The target is 4a-hydroxytetrahydrobiopterin dehydratase from Bacteroidota.

Target sequence: MTNWKTTNQSLEKTFEFHTFEEAMQFMQDATPFITQTDHHPTWSNTYNRVHVIITTHDAGNQVTEKDHTLANFLDELFNR

Starting antibody Fv, with heavy chain (HC) and light chain (LC) each numbered sequentially: VH: QVQLQESGPGLVKPSETLSLTCTVSGFSLSDYWLHWVRQAPGKGLEWLGVIDKKGNTDYNTPFTSRLTISVDTSKNQFSLKLSSVTAADTAVYYCARQDDAALDHWGQGTLVTVSS VL: EIVLTQSPDFQSVTPKEKVTITCRASQSVSRLLHWYQQKPDQSPKLLIKHVSTLESGIPSRFSGSGSGTDFTLTINSLEAEDAATYYCQQNDKYPDTFGQGTKLEIK

Backbone model:
């Protein structure tokens, strides 16, 4: 969690990879967890970067435990 | 307060269709993914299938030709139909709710015996 | 299909001991590995989701760890009420699968 920009409304981080292929694989590898937890980020890929914003829309676009869970998962996935 | 309860016939004849209903309370069926899992006497848990919030289903491979899972939101029920049953389908059948990827609430289970 | 193999199948244990149950997956699994407890004649109960996240109301003596293909459920100081069968489950890739179960009995 140490590199996430945290506000009351969102968690935000950019992951940087060596290649475009690694960035795409990261997003693909994250898909089962996001799907099964039914908690989707707003995210984009530009070249070797994945920019991620996580919030809980049902809670009025505020940070919840589900947001922290997804952020922790993405950090673990990135550092594997 | 979240509850799921299976109901249906306890005895089904071979070659017929096993039909079960799960009645829920304390949550909206349209907000969760819903599963059926069974357990043969003295055996482990076997996943049968899931229906998602949009009505899409995924079934375990041995059951793809025989299993139907459906939802009736007006009755707070979802159901299982398993056609062409044999003695191998004798089991306790559980319905379960998926929240945050895991099956967080289960019904009490109902034993279905397939016998002549 | 991802096969989950638990070890041991059965263990007789003394109260207050540390118990470790392993779950090995035939393929790498993400954090989508969960643990359930089933007492005799009862429905399964979720203990741990996402490998290591303890479900609300579950005693802190339960913990989970692991990654890739190797996962562990630990009961740090066993109590008599923990006599049950334990199952791991993955839903990283359909079909969902369960381990064959590990039965714990009290000596």
């Amino acid at each position: 969690m140490t590199n996430w920009k945290t506000t009351n409304q969102s968690l935000e981080k950019t992951f940087e990879f060596h290649t475009f292929e690694e960035a795409m694989q990261f997003m693909q590898d994250a898909t089962p967890f996001i799907t099964q937890t039914d908690h989707h980020p707003t995210w984009s890929n530009t070249y070797n970067r994945v920019h991620v914003i996580i919030t809980t829309h049902d809670a009025g676009n505020q940070v919840t435990e589900k947001d922290h869970t997804l952020a922790n998962f993405l950090d673990e996935l990135f550092n594997r | 307060q979240v509850q799921l309860q299976e109901s249906g016939p306890g005895l089904v004849k071979p070659s017929e269709t096993l039909s079960l209903t799960c009645t829920v309370s304390g949550f909206s069926l349209s907000d969760y993914w819903l599963h059926w899992v069974r357990q043969a006497p003295g055996k482990g848990l076997e996943w049968l299938g899931v229906i998602d919030k949009k009505g899409n289903t995924d079934y375990n491979t041995p059951f793809t030709s025989r299993l139907t899972i459906s939802v009736d939101t007006s009755k707070n029920q979802f159901s299982l139909k398993l056609s062409s049953v044999t003695a191998a389908d004798t089991a306790v059948y559980y319905c379960a709710r998926q929240d945050d990827a895991a099956l967080d609430h289960w019904g009490q289970g109902t034993l279905v015996t397939v016998s002549s | 299909e991802i096969v989950l193999t638990q070890s041991p199948d059965f263990q007789s244990v003394t109260p207050k001991e540390k118990v470790t149950i392993t779950c090995r997956a035939s393929q790498s699994v993400s954090r989508l590995l969960h643990w359930y407890q089933q007492k005799p004649d009862q429905s399964p109960k979720l203990l741990i989701k996402h490998v290591s996240t303890l479900e609300s109301g579950i005693p802190s003596r339960f913990s989970g760890s692991g990654s890739g293909t190797d996962f562990t459920l630990t009961i740090n100081s066993l109590e008599a009420e923990d006599a049950a069968t334990y199952y791991c489950q993955q839903n990283d890739k359909y079909p969902d699968t369960f381990g064959q179960g590990t039965k714990l009995e009290i000596k």

Nothing here is measured: all structures and effects on binding are a model's predictions.

## Design 1

LC Arg31Asn + Asn91Gly is predicted to bind much more weakly than the starting Fv, which serves as the template. In the template, Arg31 in CDR-L1 lies against target Phe33 and Phe73 and forms a salt bridge with Glu76, while Asn91 in CDR-L3 hydrogen-bonds to target Gln36. The substitutions remove a charge and a bonding amide, but the variant cannot be placed reliably, so their separate effects are unclear.

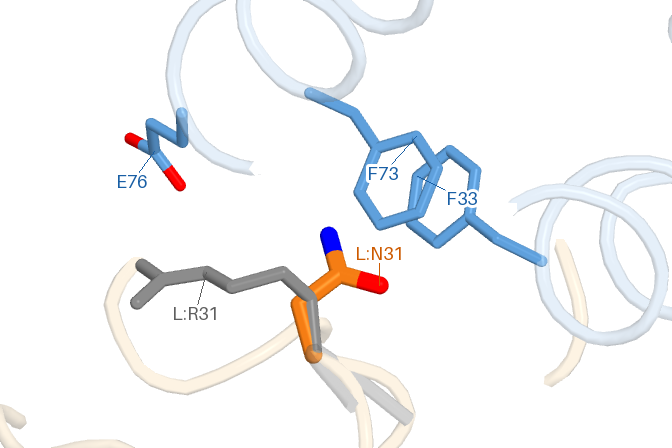
LC Arg31Asn overlaid on the template's pose near target Phe33, Phe73 and Glu76, with the old side chain gray, the new one orange and target residues blue. The close-ups each come from a single predicted structure, whose polar contacts are dashed; the discussion ignores those that don't recur across predictions.

## Design 2

HC Gln98Ser + LC Arg31Met scores far below the template, with no dependable binding geometry. Gln98 in CDR-H3 normally hydrogen-bonds to the backbone and side chain of target Gln36, and serine is probably too short to do the same. Methionine keeps a long chain at LC 31 but gives up the charge.

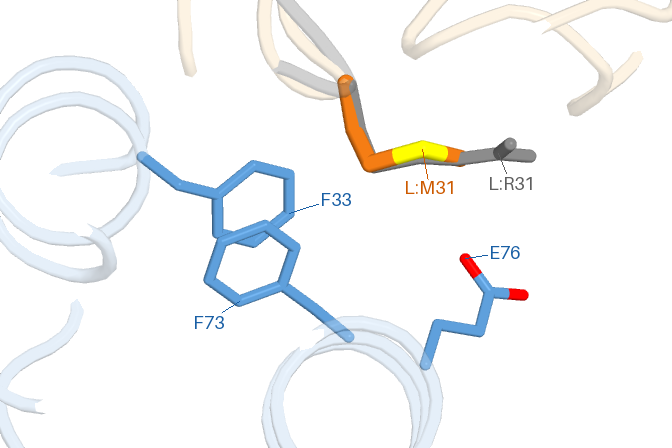
LC Arg31Met on the template's pose, beside target Phe33, Phe73 and Glu76.

## Design 3

With HC Ala101Leu + LC Tyr94Ser, predicted affinity decreases sharply. The template's Ala101 in CDR-H3 nestles against target Gln36 and Thr37, bonding backbone to backbone with Gln36, whereas Tyr94 in CDR-L3 only grazes that glutamine. Leucine may crowd this close approach, though the variant's pose is uncertain and losing the tyrosine could also matter.

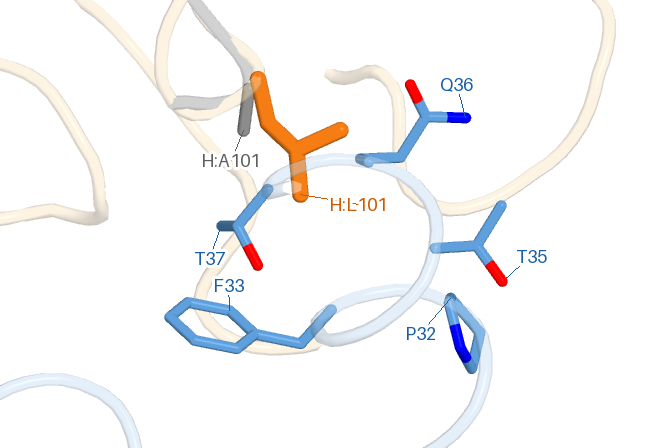
HC Ala101Leu on the template's pose, near target Thr35, Gln36 and Thr37.

## Design 4

HC Gln98Ser + LC Arg31Leu is expected to be a much weaker binder, and no reliable complex emerges. Leucine could in principle suit target Phe33 and Phe73, but it cannot pair with Glu76, and serine again removes the amide that reaches target Gln36.

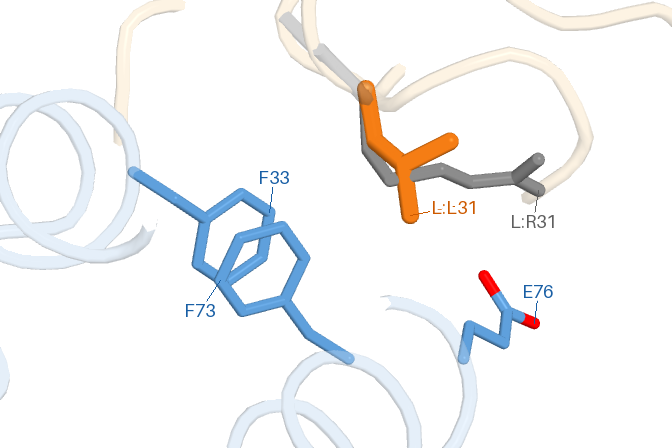
LC Arg31Leu superposed on the template, with target Phe33, Phe73 and Glu76.

## Design 5

HC Gln98Thr + LC Arg31Val also scores far below the template. Both new residues are short and beta-branched, so they plausibly fall short of target Gln36 and Glu76, respectively. Without a trustworthy pose, this remains an inference.

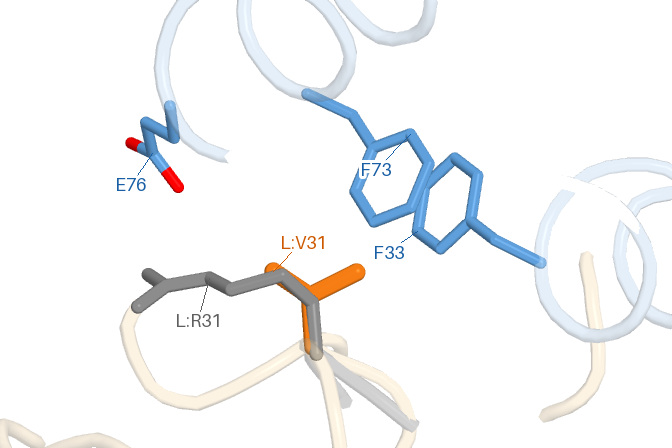
LC Arg31Val on the template's pose, facing target Phe33, Phe73 and Glu76.

## Design 6

For LC Arg31Thr + Leu32Phe, predicted affinity decreases greatly. Leu32 in CDR-L1 fits against target Pro32, Phe33 and Gln36 in the template. A rigid ring may not fit that helical surface, and threonine lacks arginine's reach and charge. The new contacts cannot be assigned with confidence.

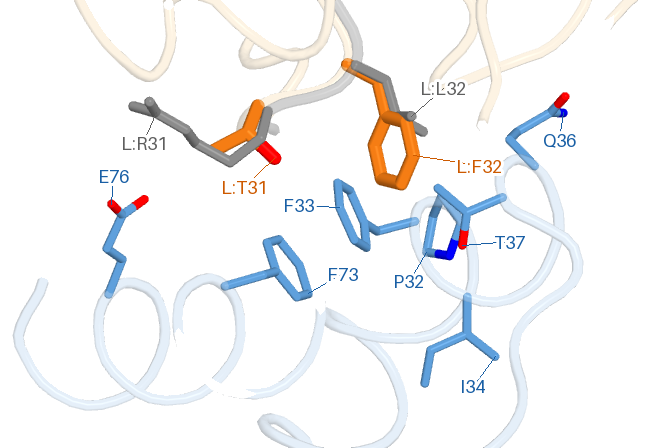
LC Arg31Thr + Leu32Phe overlaid on the template, near target Pro32, Phe33, Gln36, Phe73 and Glu76.

## Design 7

LC Leu32Gln + Asn91Tyr is predicted to bind far more weakly and finds no convincing pose. Both original residues touch target Gln36. Glutamine puts a polar group beside the target's nonpolar Pro32 and Phe33, while tyrosine may be too large for the space where asparagine bonds.

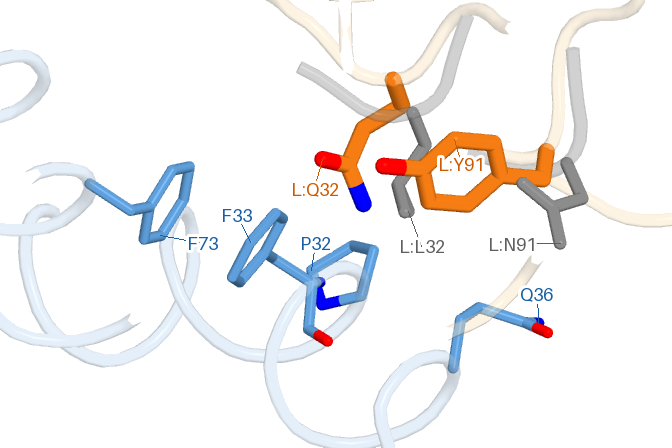
LC Leu32Gln + Asn91Tyr on the template's pose, with target Pro32, Phe33 and Gln36.

## Design 8

HC Asp100Ile + LC Arg31Met scores about level with the template and is not kept. Asp100 in CDR-H3 hardly meets the target, whereas isoleucine rests on target Thr37 and Thr69. Methionine lies against target Phe33, Phe73 and Glu76 without the salt bridge. Elsewhere, HC Trp33 gains contact with target Asp38, and the LC Asn91 backbone loses its bond to target Gln36.

LC Arg31 is thus replaceable in this setting. That points to HC Gln98Ser as the likelier problem in design 2, although isoleucine may be offsetting a cost of methionine here.

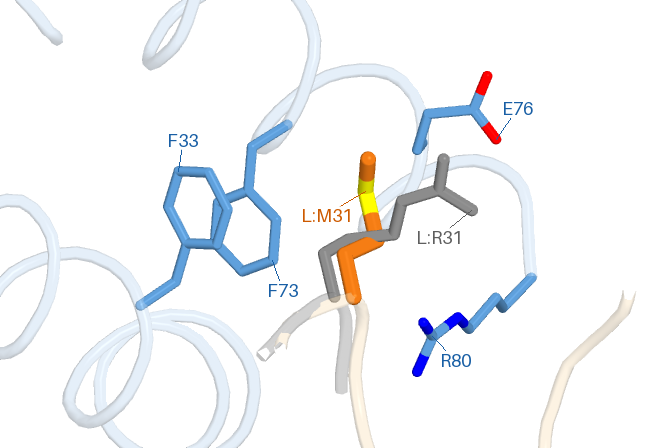
LC Arg31Met among target Phe33, Phe73, Glu76 and Arg80.

## Design 9

HC Trp33Arg + Asp99Tyr is predicted to bind more tightly and becomes the template. Trp33 in CDR-H1 simply leans on target Thr35; arginine keeps that contact and adds a hydrogen bond to the threonine's backbone. Tyr99 in CDR-H3, like the aspartate before it, only brushes target Lys66. The new bond may explain the gain, as may a less negative binder near target Asp38 and Glu65, but neither substitution is tested alone.

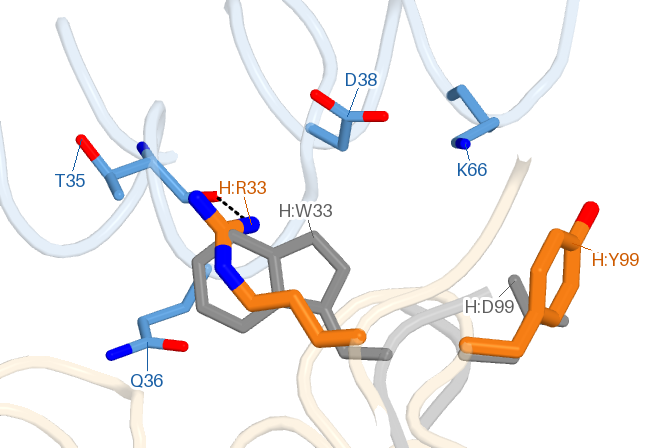
HC Trp33Arg + Asp99Tyr with target Thr35, Gln36, Asp38 and Lys66.

## Design 10

HC Ala101Asn + LC Leu32Trp scores far below the new template. Both substitutions enlarge residues that sit against target Gln36. The variant has no well-defined placement, but crowding would agree with designs 3 and 6.

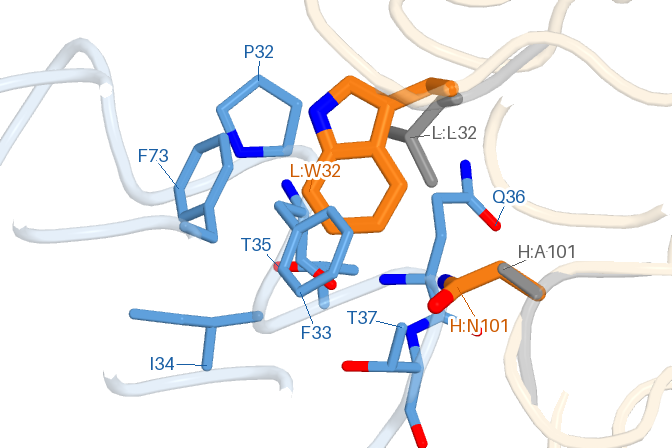
HC Ala101Asn + LC Leu32Trp overlaid on the template, near target Pro32, Phe33, Gln36 and Thr37.

## Design 11

With HC Arg33Thr + LC Asn91Asp, the Fv is expected to be a far weaker binder, and its pose is unresolved. Threonine probably cannot reach the backbone of target Thr35 as arginine does. Aspartate keeps asparagine's shape but swaps a hydrogen-bond donor for a negative charge beside target Gln36.

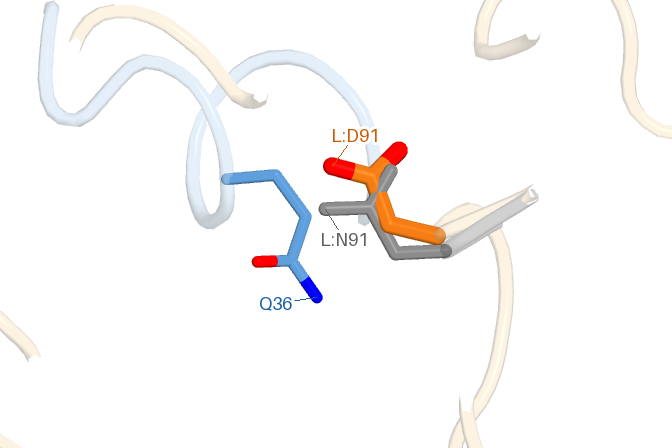
LC Asn91Asp on the template's pose, next to target Gln36.

## Design 12

HC Asp100Leu + LC Asp92Phe increases predicted affinity, and both substitutions are carried forward. Each replaces an aspartate that scarcely reaches the target. Leucine settles against target Glu65 and Lys66, whose side chains have nonpolar stems, and Phe92 in CDR-L3 covers target Pro32.

Salt bridges also appear between HC Arg33 and target Asp38, and between LC framework Lys49 and target Glu65. LC Arg31 shifts its packing from target Phe33 to Glu76, and the LC Asn91 backbone releases target Gln36. Added packing and reduced negative charge plausibly outweigh these losses.

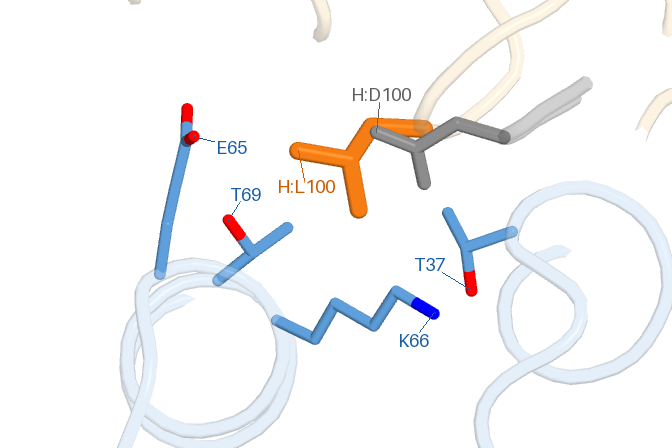
HC Asp100Leu among target Thr37, Glu65, Lys66 and Thr69.

## Design 13

HC Leu34Trp + Leu103Arg scores above the template and replaces it. Neither position 34 in CDR-H1 nor 103 in CDR-H3 makes lasting contact with the target, before or after. The LC Asn91 backbone regains its hydrogen bond to target Gln36. An indirect effect on loop shape or charge is possible, but direct contacts do not explain the gain.

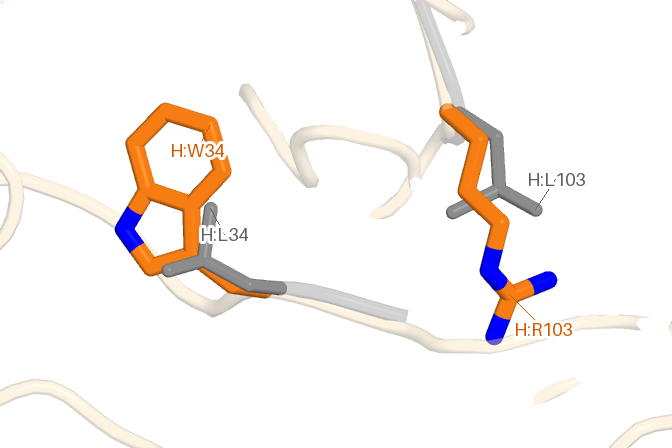
HC Leu34Trp + Leu103Arg, with no target residue near enough to draw.

## Design 14

HC Lys53His + LC Leu32Met is predicted to bind much more weakly. Lys53 in CDR-H2 rests against target Asp38, a contact that histidine does not sustain. Methionine retains target Phe33 and Gln36 but loses Pro32. LC Asn91 also drops a hydrogen bond to target Gln36, and a new contact between HC Leu100 and target Thr37 apparently fails to compensate.

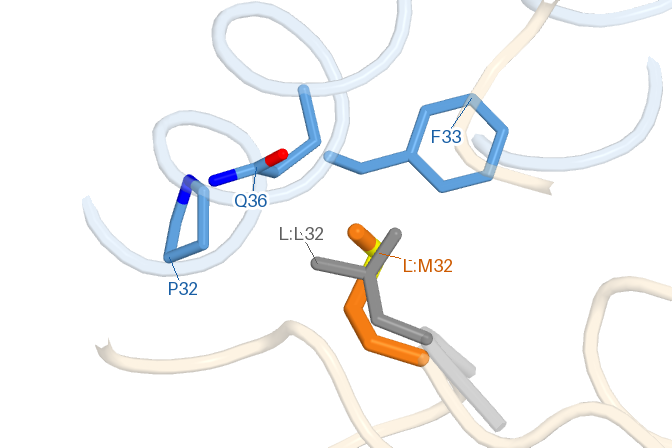
LC Leu32Met beside target Pro32, Phe33 and Gln36.

## Design 15

After HC Tyr99His + LC Tyr94Arg, predicted affinity decreases steeply. In the current template, HC Tyr99 hydrogen-bonds to target Glu65; the shorter histidine loses this bond and only skims target Lys66. LC 94 stays at the fringe of target Gln36, while HC Lys53 loses contact with target Asp38. The missing bond is a plausible cause, though LC Tyr94, also replaced in design 3, may have a structural role.

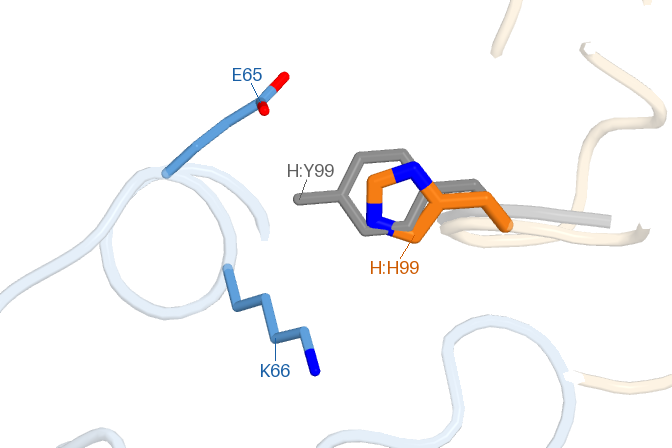
HC Tyr99His with target Glu65 and Lys66.

## Design 16

HC Lys53Arg + LC Asn91Asp is expected to be a weaker binder than the template. Arginine keeps the contact with target Asp38 and adds a salt bridge, but aspartate gives up asparagine's hydrogen bonds and close fit to target Gln36. The loss seems to outweigh the gain, consistent with design 11.

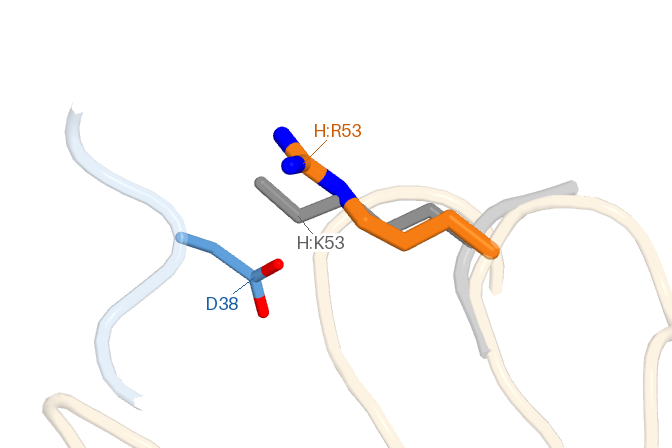
HC Lys53Arg next to target Asp38.

## Final design and the target's preferences

Design 13 is the best overall and is predicted to bind far more tightly than the starting Fv, with a confidently modelled interface. It carries HC Trp33Arg + Leu34Trp + Asp99Tyr + Asp100Leu + Leu103Arg and LC Asp92Phe.

Final sequence: VH: QVQLQESGPGLVKPSETLSLTCTVSGFSLSDYRWHWVRQAPGKGLEWLGVIDKKGNTDYNTPFTSRLTISVDTSKNQFSLKLSSVTAADTAVYYCARQYLAARDHWGQGTLVTVSS VL: EIVLTQSPDFQSVTPKEKVTITCRASQSVSRLLHWYQQKPDQSPKLLIKHVSTLESGIPSRFSGSGSGTDFTLTINSLEAEDAATYYCQQNFKYPDTFGQGTKLEIK

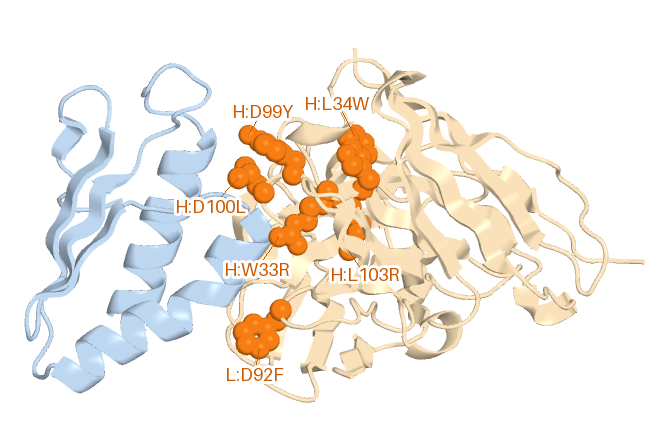
The whole final complex, with the target pale blue, the binder pale orange and side chains that differ from the start as orange spheres.

Because substitutions come in pairs, preferences at single positions are inferences. The predictions favor preserving the close fit around target Gln36: hydrogen-bonding amides at HC Gln98 and LC Asn91, a small residue at HC Ala101 and a branched hydrophobe at LC Leu32. Every design that alters one of these scores below its template.

Around this core, they favor nonpolar residues in place of loosely engaged aspartates, with HC Leu100 against target Glu65, Lys66 and Thr69, and LC Phe92 on target Pro32. The target's acids suit long basic side chains or hydrogen-bond donors: HC Arg33 and Lys53 for Asp38, HC Tyr99 and LC Lys49 for Glu65, and LC Arg31 for Glu76, although methionine is tolerated there alongside HC Ile100. HC Trp34 and Arg103 are favored as a pair despite making no steady contact.

The changes to avoid, by these predictions, are shortening HC Gln98, enlarging HC Ala101, and replacing LC Leu32 or Asn91, even with residues as similar as methionine and aspartate.